# An antibody Fv against a bacterial nucleotidyltransferase domain

The binder covers a surface made of several strands, a helix with exposed leucines and lysines, and the polar loops beside them. That surface belongs to a bacterial polymerase beta nucleotidyltransferase domain-containing protein. All structures and binding effects described here are computed, not measured.

Target sequence: MKFEIKENLKNLRLETIEDLKRFLKEFFKNEQVNIYLFGSRAREDNTPFSDVDIGFLADHDISDKLVLLREVLEESNFPYKVDLVDLSSNGELLKIALKEGKRWL

Starting Fv: VH: EVQLVQSGAEVKKPGSSVKVSCKASGGIFSNYAYSWVRQAPGQGLEWMGAIFPILDTTNYAQKFQGRVTITADESTSTAYMELSSLRSEDTAVYYCARDLSSPGSLPYWGQGTLVTVSS VL: NFMLTQPHSVSESPGKTVTISCTRSSGSIGDDRVQWYQQRPGSAPTTVIYESDLRPSGVPDRFSGSIDSSSNSASLTISGLKTEDEADYYCQSEDESLGVVIFGGGTKLTVL

Predicted structure:
């Protein structure tokens, strides 16, 4: 599984936020998880170089998958800093994502 | 393990009310949306409404607006649906279902509660 | 609100492939996510497709979902049909502007 993900990354250009969205949909395609863009980019008050805040809500433990995802993004040349947040354990950030976020998945 | 356990079957007279409970386990209760869906004998699924406790919001299907009340009790991890002014056509199996964050996907369903409205 | 229209019944032989359609009456089928539920007699529904084309854990890969913008419809395709696939199937979408859930009328699948 990990090697398939790294092989797929070789064939993808991960340059834009839309590319990240498509990649995350594929990365989680066999798991039930909601994915939200939140923070300044979701409010549309960001700068061009603002962090990309991504929240995840699942009914199962995704901590190992998030560790893998951080590793994949760190090994990529994706030009933005991505903050990955497990919303299942952070009710205040969950509220923010639900009220102001854009649901990607 | 996610489970939704509903209260038992009820027989009601026309004009009365019924309140069905749905006790949820698995995860933090308030993090999820709880929908109510009914199915009359031989008929399809009909969404009645949903509650999202962390947002303190409810949405109702237009057909049931004014007759249905959906509530939640965090202390008991239980959602409730109350349907008033019952008619014979309200005879149905009533399901609760849990979505992750909105009522768009219903991955977990309770066992159903038969409500019979008889004259 | 929009409506979701399904055929009342479909039938096919074991080992074959069936496609169940779900046509949206107004707005674009691609604007809102589509789920598919399987319901066997006497049982609660279970999800076989969510987000239009994704499978929950434990659902065999012979179940697939798709969207066709030109016909404004979603489809559930079941390949390699088995007798245990005989059930009622419902499509479902959300009208996100109103926060309401819409079900299709359901399709009875018979495996002969």
């Amino acid at each position: 599984m990990k090697f398939e993900i790294k092989e797929n990354l070789k064939n993808l250009r991960l340059e834009t936020i839309e590319d990240l969205k498509r990649f995350l949909k594929e990365f989680f395609k066999n798991e039930q998880v909601n994915i939200y863009l939140f923070g300044s980019r979701a409010r549309e008050d960001n700068t061009p170089f603002s962090d990309v805040d991504i929240g995840f809500l699942a009914d199962h433990d995704i901590s190992d998958k998030l560790v893998l995802l951080r590793e994949v993004l760190e090994e990529s040349n994706f030009p933005y800093k991505v903050d990955l947040v497990d919303l299942s354990s952070n009710g205040e950030l969950l509220k923010i994502a639900l009220k102001e976020g854009k649901r990607w998945l | 393990e996610v489970q939704l356990v509903q209260s038992g079957a009820e027989v009601k007279k026309p004009g009365s009310s019924v309140k069905v409970s749905c006790k949820a386990s698995g995860g933090i209760f308030s993090n999820y949306a709880y929908s109510w869906v009914r199915q009359a004998p031989g008929q399809g699924l009909e969404w009645m409404g949903a509650i999202f406790p962390i947002l303190d919001t409810t949405n109702y299907a237009q057909k049931f607006q004014g007759r249905v009340t959906i509530t939640a009790d965090e202390s008991t991890s239980t959602a409730y649906m109350e349907l008033s002014s019952l008619r014979s056509e309200d005879t149905a199996v009533y399901y609760c279902a849990r979505d992750l964050s909105s009522p768009g996907s219903l991955p977990y369903w309770g066992q159903g509660t038969l409500v019979t409205v008889s004259s | 609100n929009f409506m979701l229209t399904q055929p009342h019944s479909v039938s096919e032989s074991p080992g074959k492939t069936v496609t169940i359609s779900c046509t949206r009456s107004s707005g674009s089928i691609g604007d809102d996510r589509v789920q598919w539920y399987q319901q066997r007699p006497g049982s609660a529904p279970t999800t076989v497709i969510y987000e239009s084309d994704l499978r929950p854990s434990g659902v065999p890969d012979r179940f697939s979902g798709s969207i066709d913008s030109s016909s404004n419809s979603a489809s559930l395709t079941i390949s390699g049909l088995k007798t245990e696939d005989e059930a009622d199937y419902y499509c479902q979408s959300e009208d996100e502007s109103l926060g309401v859930v819409i079900f299709g009328g359901g399709t009875k699948l018979t495996v002969l």

Binder residues carry the prefix VH or VL, and residues without one belong to the target. Numbering runs sequentially along each chain and follows no antibody scheme.

At the outset, CDR-H2 lies against the helix from G91 to K99, CDR-H3 crosses the strands around N34, and VL meets the K29–Q32 loop along with R103 and L105. Each candidate is built on, and compared with, the best design so far, called the template.

## The helix and the K29–Q32 loop

The first candidate carries VH L55→V, and predicted binding is essentially unchanged. This CDR-H2 side chain rests against L98 and K99 whether it is leucine or the shorter valine, so the helix seems to tolerate some variation in size here. The starting design remains the template.

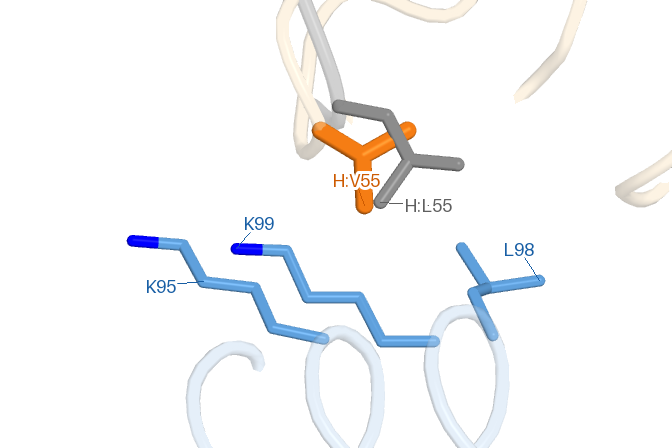
VH L55→V beside K95, L98 and K99, with the old side chain gray, the new one orange and target residues blue. In every panel, a dashed line is a polar contact in that particular model; only those that persist from model to model count as bonds in the text.

Pairing VH L100→N with VL Y50→T leaves the modelled interface about level. In CDR-H3, the leucine's packing against V33, N34, A58 and D59 dwindles to glancing contact, while the framework threonine loses the tyrosine's hold on Q32 and the E31 backbone. A new salt bridge from VH R98 to D59 may offset these losses. Neither edit is kept.

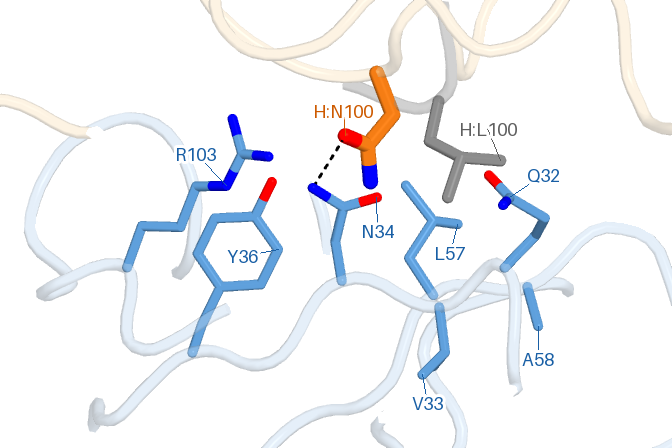
VH L100→N among V33, N34, L57 and A58.

VH L55→Y, VL Y50→R and VL L54→D together make no clear difference to predicted binding. The tyrosine hydrogen-bonds to the K99 backbone, the arginine to Q32 and the E31 backbone, and the aspartate to N30. However, the arginine also brings positive charge near R103, and VH S101 loses its bond to N34. Gains and costs plausibly cancel, and the template stands.

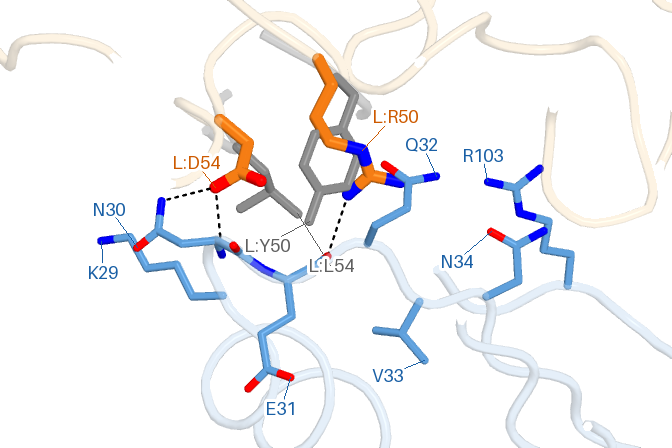
VL Y50→R and VL L54→D along the K29–N34 stretch, with R103.

With VL L54→F alone, the modelled interface improves. The CDR-L2 leucine lay against K29 only, whereas the phenylalanine spans K29, N30 and L105, and the neighbouring VL R55 backbone gains a hydrogen bond to N30. A broad nonpolar ring appears to bridge the loop and the target's C-terminal strand. This candidate becomes the template.

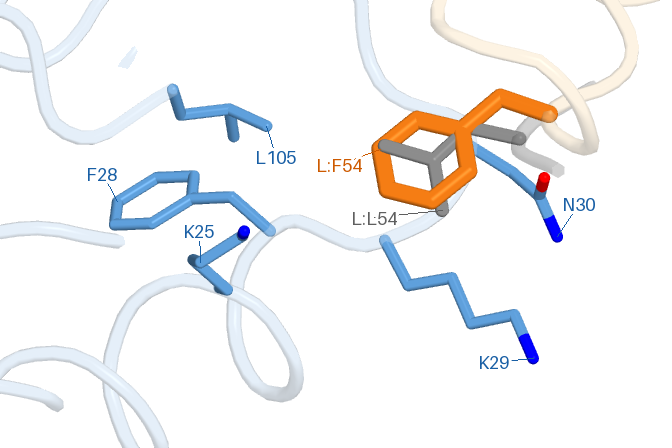
VL L54→F with K29, N30 and L105.

The combination of VH Y32→Q, VH P107→Y and VL F54→L is predicted to diminish binding. Returning to leucine gives up the ring's packing and the VL R55 bond to N30. In CDR-H1, glutamine loses the tyrosine's hydrogen bond to the A58 backbone, while VH Y107 sits against Q32 as proline did. Either set of losses could be responsible, and the edits are dropped.

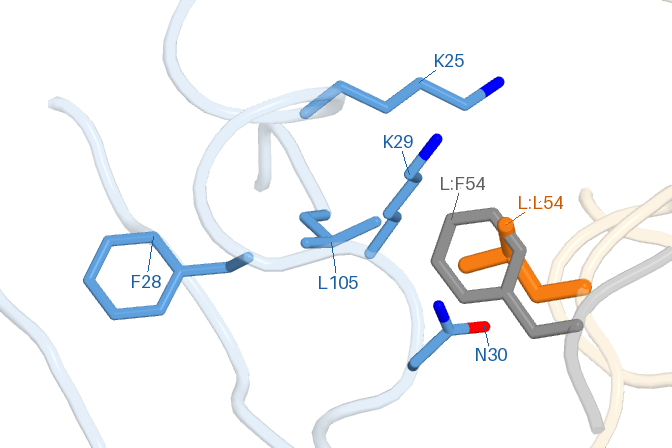
VL F54→L with K29, N30 and L105.

Under VH Y32→V, VL F54→H and VL R55→N, the modelled interface deteriorates. Valine makes no lasting contact, histidine only grazes N30, and the backbone bond from VL position 55 disappears. Histidine may be too small or too polar to stand in for phenylalanine, though its effect cannot be separated from the others. The template is unchanged.

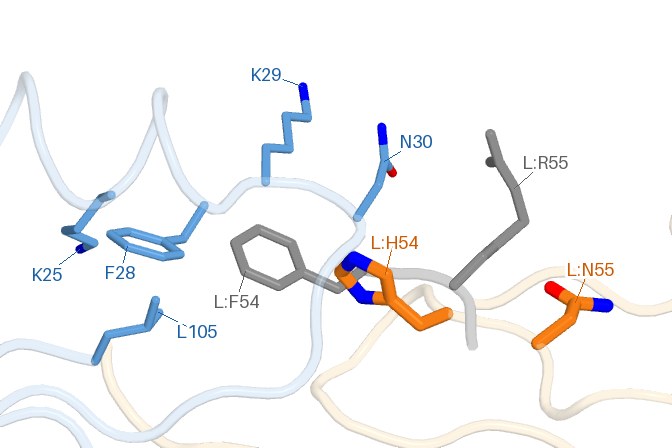
VL F54→H and VL R55→N near K29, N30 and L105.

## Around R103 and Q32

A candidate with VH S102→T and VL R33→K is predicted to diminish binding and is set aside. Both edits are chemically conservative, yet both loosen contact with R103. Threonine loses the serine's hydrogen bond, perhaps because its extra methyl group fits poorly. Lysine in CDR-L1 keeps a positive charge near R103 without the packing that arginine's flat guanidinium group can offer.

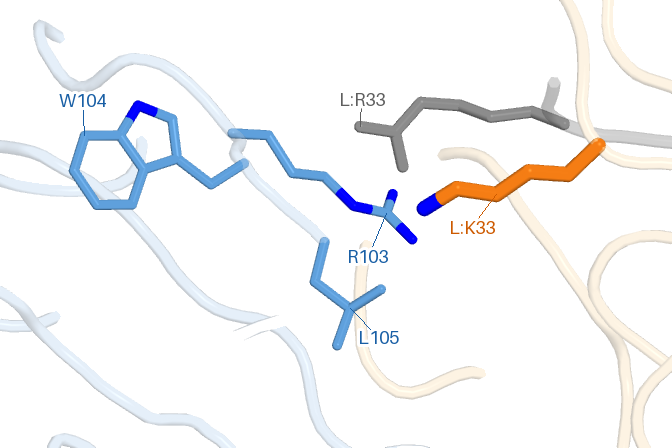
VL R33→K opposite R103, W104 and L105.

VH T58→I with VH P107→F leaves predicted binding where it was. VH position 58 stays clear of the target, and phenylalanine takes over the proline's contact with Q32. Nearby, VH Y32 and VH R98 gain polar contacts to D59 as VH L100 withdraws from A58 and D59. It looks like an even exchange, and the template stays.

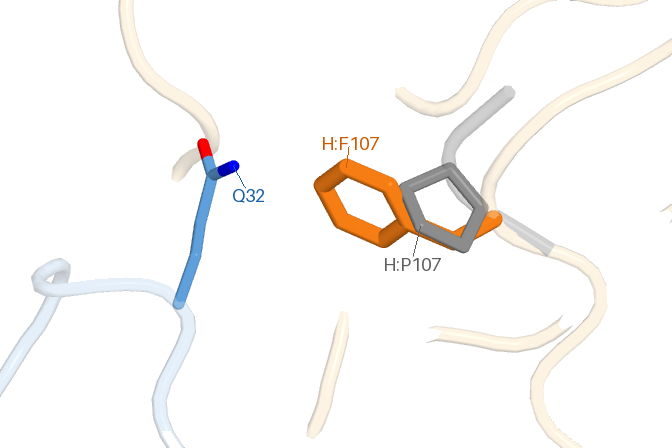
VH P107→F next to Q32.

When VH S105→Y accompanies VH P107→F, the modelled interface improves greatly. The serine had no stable partner, but the tyrosine lies against R103 and L105, where an aromatic face suits both arginine and leucine. VH F107 still covers Q32, and VH Y32, VH S101 and VH Y108 gain contacts with L57, L98 and Q32 respectively, although VL E51 loses its salt bridge to R103. Since the phenylalanine brought no gain in its previous pairing, the tyrosine is the likelier driver, but the two may cooperate. Both enter the template.

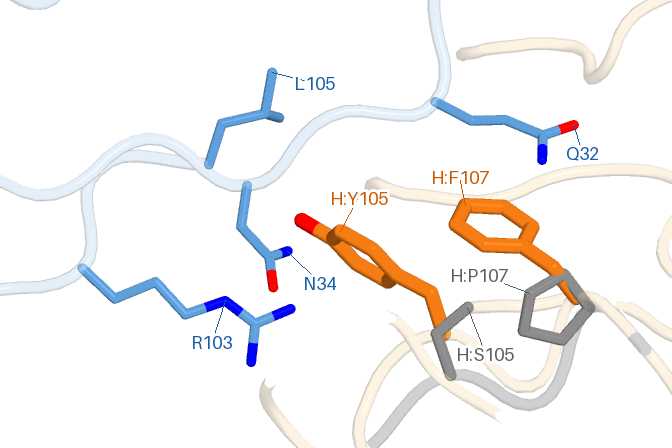
VH S105→Y and VH P107→F with Q32, N34, R103 and L105.

## The rim of the interface

VL G99→K, in CDR-L3, has no appreciable effect on predicted binding. Neither glycine nor lysine holds on to the target, so the added charge apparently finds no partner. VH S101 slips away from L98 without evident cost. The edit is not carried forward.

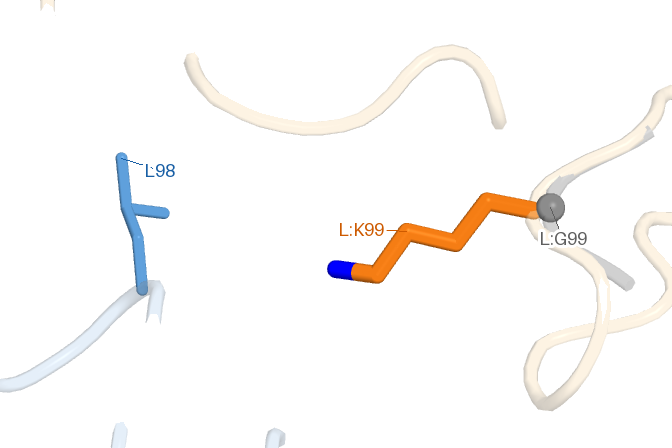
VL G99→K with the target's L98.

VL S52→D, in CDR-L2, is predicted to diminish binding. Neither side chain makes a persistent contact with the target, so the contacts do not explain this result. The template keeps its serine.

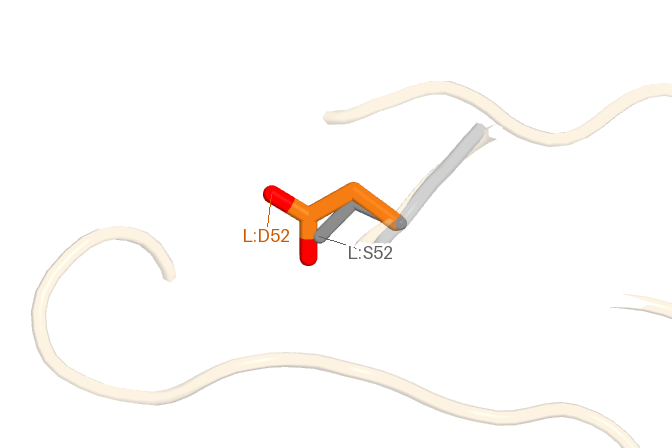
VL S52→D, with no target residue near enough to be drawn.

Together, VH F52→L, VH P103→I and VL P56→Q are predicted to boost binding. Leucine settles against L98, a contact that has come and gone with phenylalanine. Glutamine hydrogen-bonds to Q32, which proline only brushed. VH I103 has no target contact of its own, but the adjacent VH S102 backbone now bonds to N34, possibly because removing a proline lets CDR-H3 adjust. The credit cannot be divided, and all three edits join the template.

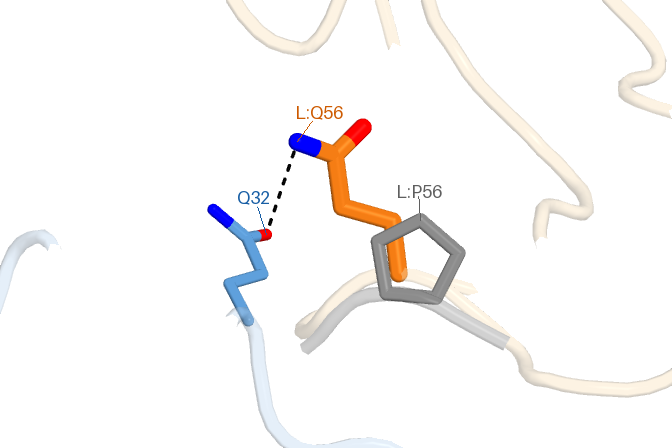
VL P56→Q beside Q32.

## The central strands and their flanks

With VH N31→V and VH S102→I, the modelled interface deteriorates sharply. Valine touches L57 and L94 but cannot reproduce the asparagine's hydrogen bond to the S88 backbone. Isoleucine loses everything the serine did at N34 and R103. As with threonine earlier, a branched side chain seems ill suited to this polar spot, though neither was tried alone. The template holds.

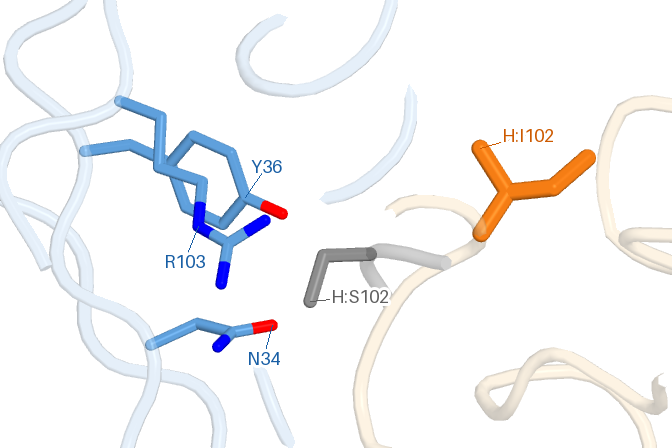
VH S102→I near N34, Y36 and R103.

On its own, VH Y32→Q is predicted to diminish binding. The tyrosine lay against L57 and hydrogen-bonded to the A58 backbone, whereas glutamine merely skims D59. The neighbouring VH N31 also loses its bond to S88. This isolates a cost at VH position 32 and suggests that a flexible polar group cannot replace a hydroxyl held on a rigid ring. The tyrosine stays.

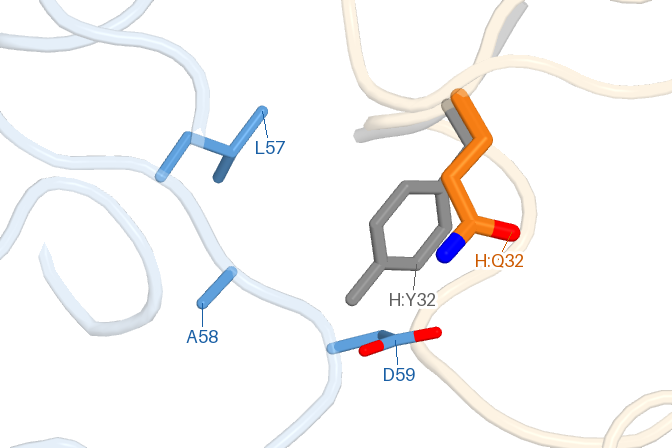
VH Y32→Q facing L57, A58 and D59.

The next candidate combines VH L55→Y, VH S102→W and VL Q56→N, and is predicted to diminish binding severely. On the helix, tyrosine retains K99 but gives up K95 and L98. Tryptophan hardly engages N34 and lets go of R103, while asparagine preserves the bond to Q32. Excess bulk at VH position 102 is a reasonable suspect, with lost helix packing perhaps adding to it. None of the edits is retained.

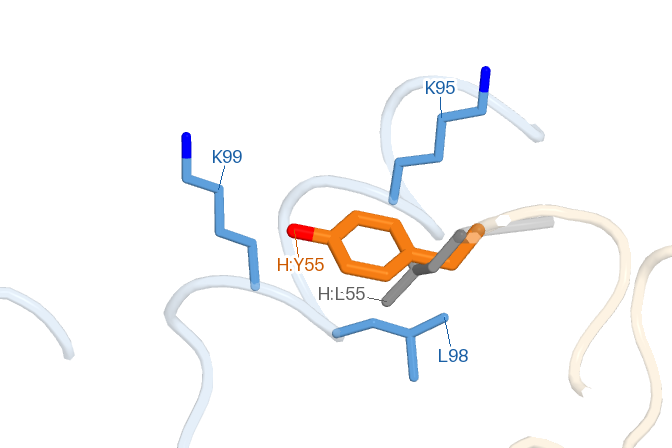
VH L55→Y beside K95, L98 and K99.

VH Y108→L plus VL F54→R makes the modelled interface deteriorate markedly. Leucine has no hydroxyl to bond with Q32 and D59 and falls out of contact. Arginine finds the backbone of F28 and K29 but abandons the packing on N30 and L105, and VH Y32 loses its grip on L57 and A58. The new hydrogen bonds apparently fail to repay the loss of both rings, which the template keeps.

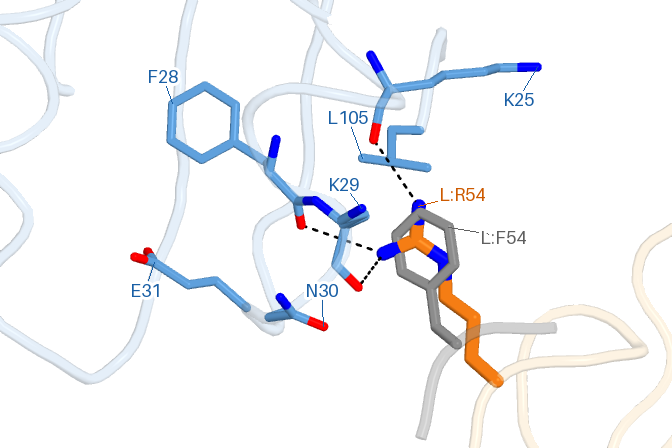
VL F54→R among F28, K29, N30 and L105.

For VH Y32→Q, VH F107→Y and VL E51→R, the prediction is strongly diminished binding. The glutamine, already costly alone, makes no stable contact, while the tyrosine adds a hydrogen bond to Q32. Arginine bonds to N34 and the V33 backbone but forfeits the glutamate's salt bridge to K25, and VH S101 loses its bond to Y36 and its backbone bond to N34. Reversing a charge beside this basic surface may compound the damage. The candidate is discarded.

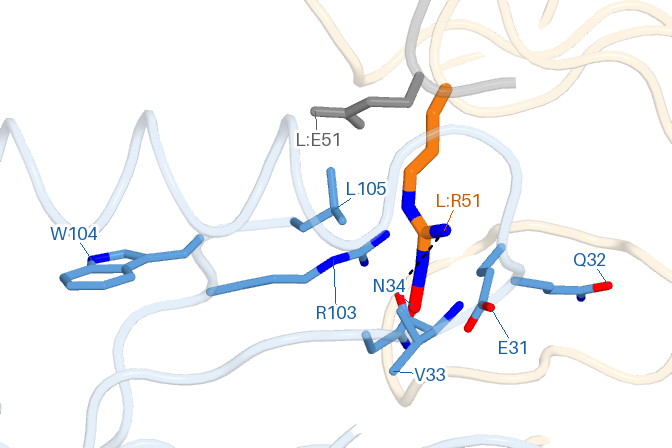
VL E51→R with V33, N34, R103 and L105.

Introducing VH S101→Y, VH S102→Y and VL R33→F is predicted to diminish binding drastically. In the template, the serines share a hydrogen-bond network with N34, Y36 and R103, and the arginine bonds to the R103 backbone. The edited Fv cannot be placed reliably on the target, so its contacts are unknown. Crowding by the rings is plausible but remains an inference.

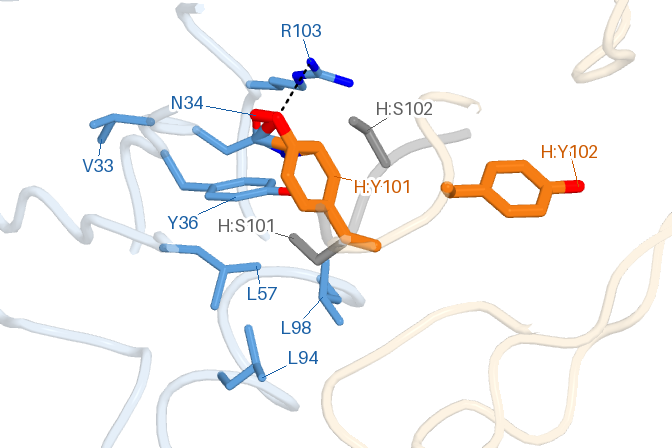
VH S101→Y and VH S102→Y with N34, Y36, L57, L98 and R103.

## The whole binding surface

The best design carries VH F52→L, VH P103→I, VH S105→Y, VH P107→F, VL L54→F and VL P56→Q. Its interface is modelled with confidence, and these edits together are predicted to boost binding greatly over the starting Fv.

Final Fv: VH: EVQLVQSGAEVKKPGSSVKVSCKASGGIFSNYAYSWVRQAPGQGLEWMGAILPILDTTNYAQKFQGRVTITADESTSTAYMELSSLRSEDTAVYYCARDLSSIGYLFYWGQGTLVTVSS VL: NFMLTQPHSVSESPGKTVTISCTRSSGSIGDDRVQWYQQRPGSAPTTVIYESDFRQSGVPDRFSGSIDSSSNSASLTISGLKTEDEADYYCQSEDESLGVVIFGGGTKLTVL

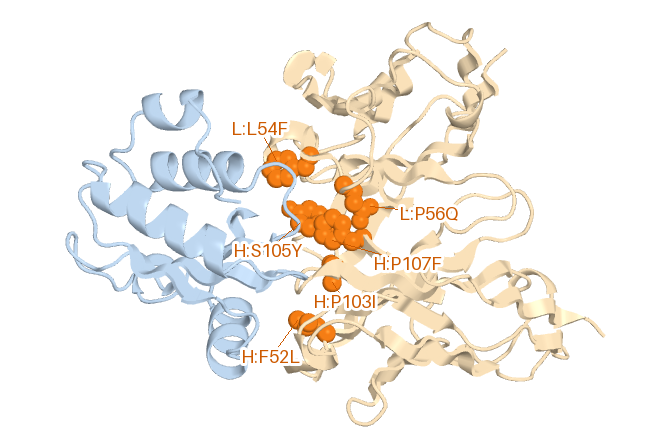
The final complex, with the target pale blue, the binder pale orange and side chains that differ from the start as orange spheres.

The predictions favor a small, polar centre surrounded by larger packing residues. At the centre, VH S101 and VH S102 hydrogen-bond with N34, Y36 and R103. Around them, aromatic rings suit the exposed surface: VH Y32 at L57 and A58, VH Y105 at R103 and L105, VH Y108 at Q32 and D59, and VL F54 across K29, N30 and L105. Single edits support VH Y32 and VL F54 directly, while the evidence for the others comes from combinations.

Along the helix, the favored design uses aliphatic side chains at VH positions 52, 54 and 55, with some latitude at the last. At the polar edge, VL Q56 offers an amide to Q32, and the acidic VL E51, VL D53 and VL E94 pair with K25, K29 and R103 respectively.

The predictions argue against enlarging VH S102, replacing the rings of VH Y32 or VL F54, or placing aspartate at VL position 52. Less directly, they also argue against removing VH Y108 or reversing the charge of VL E51. They favor adding contact around the edges while leaving the central serines undisturbed.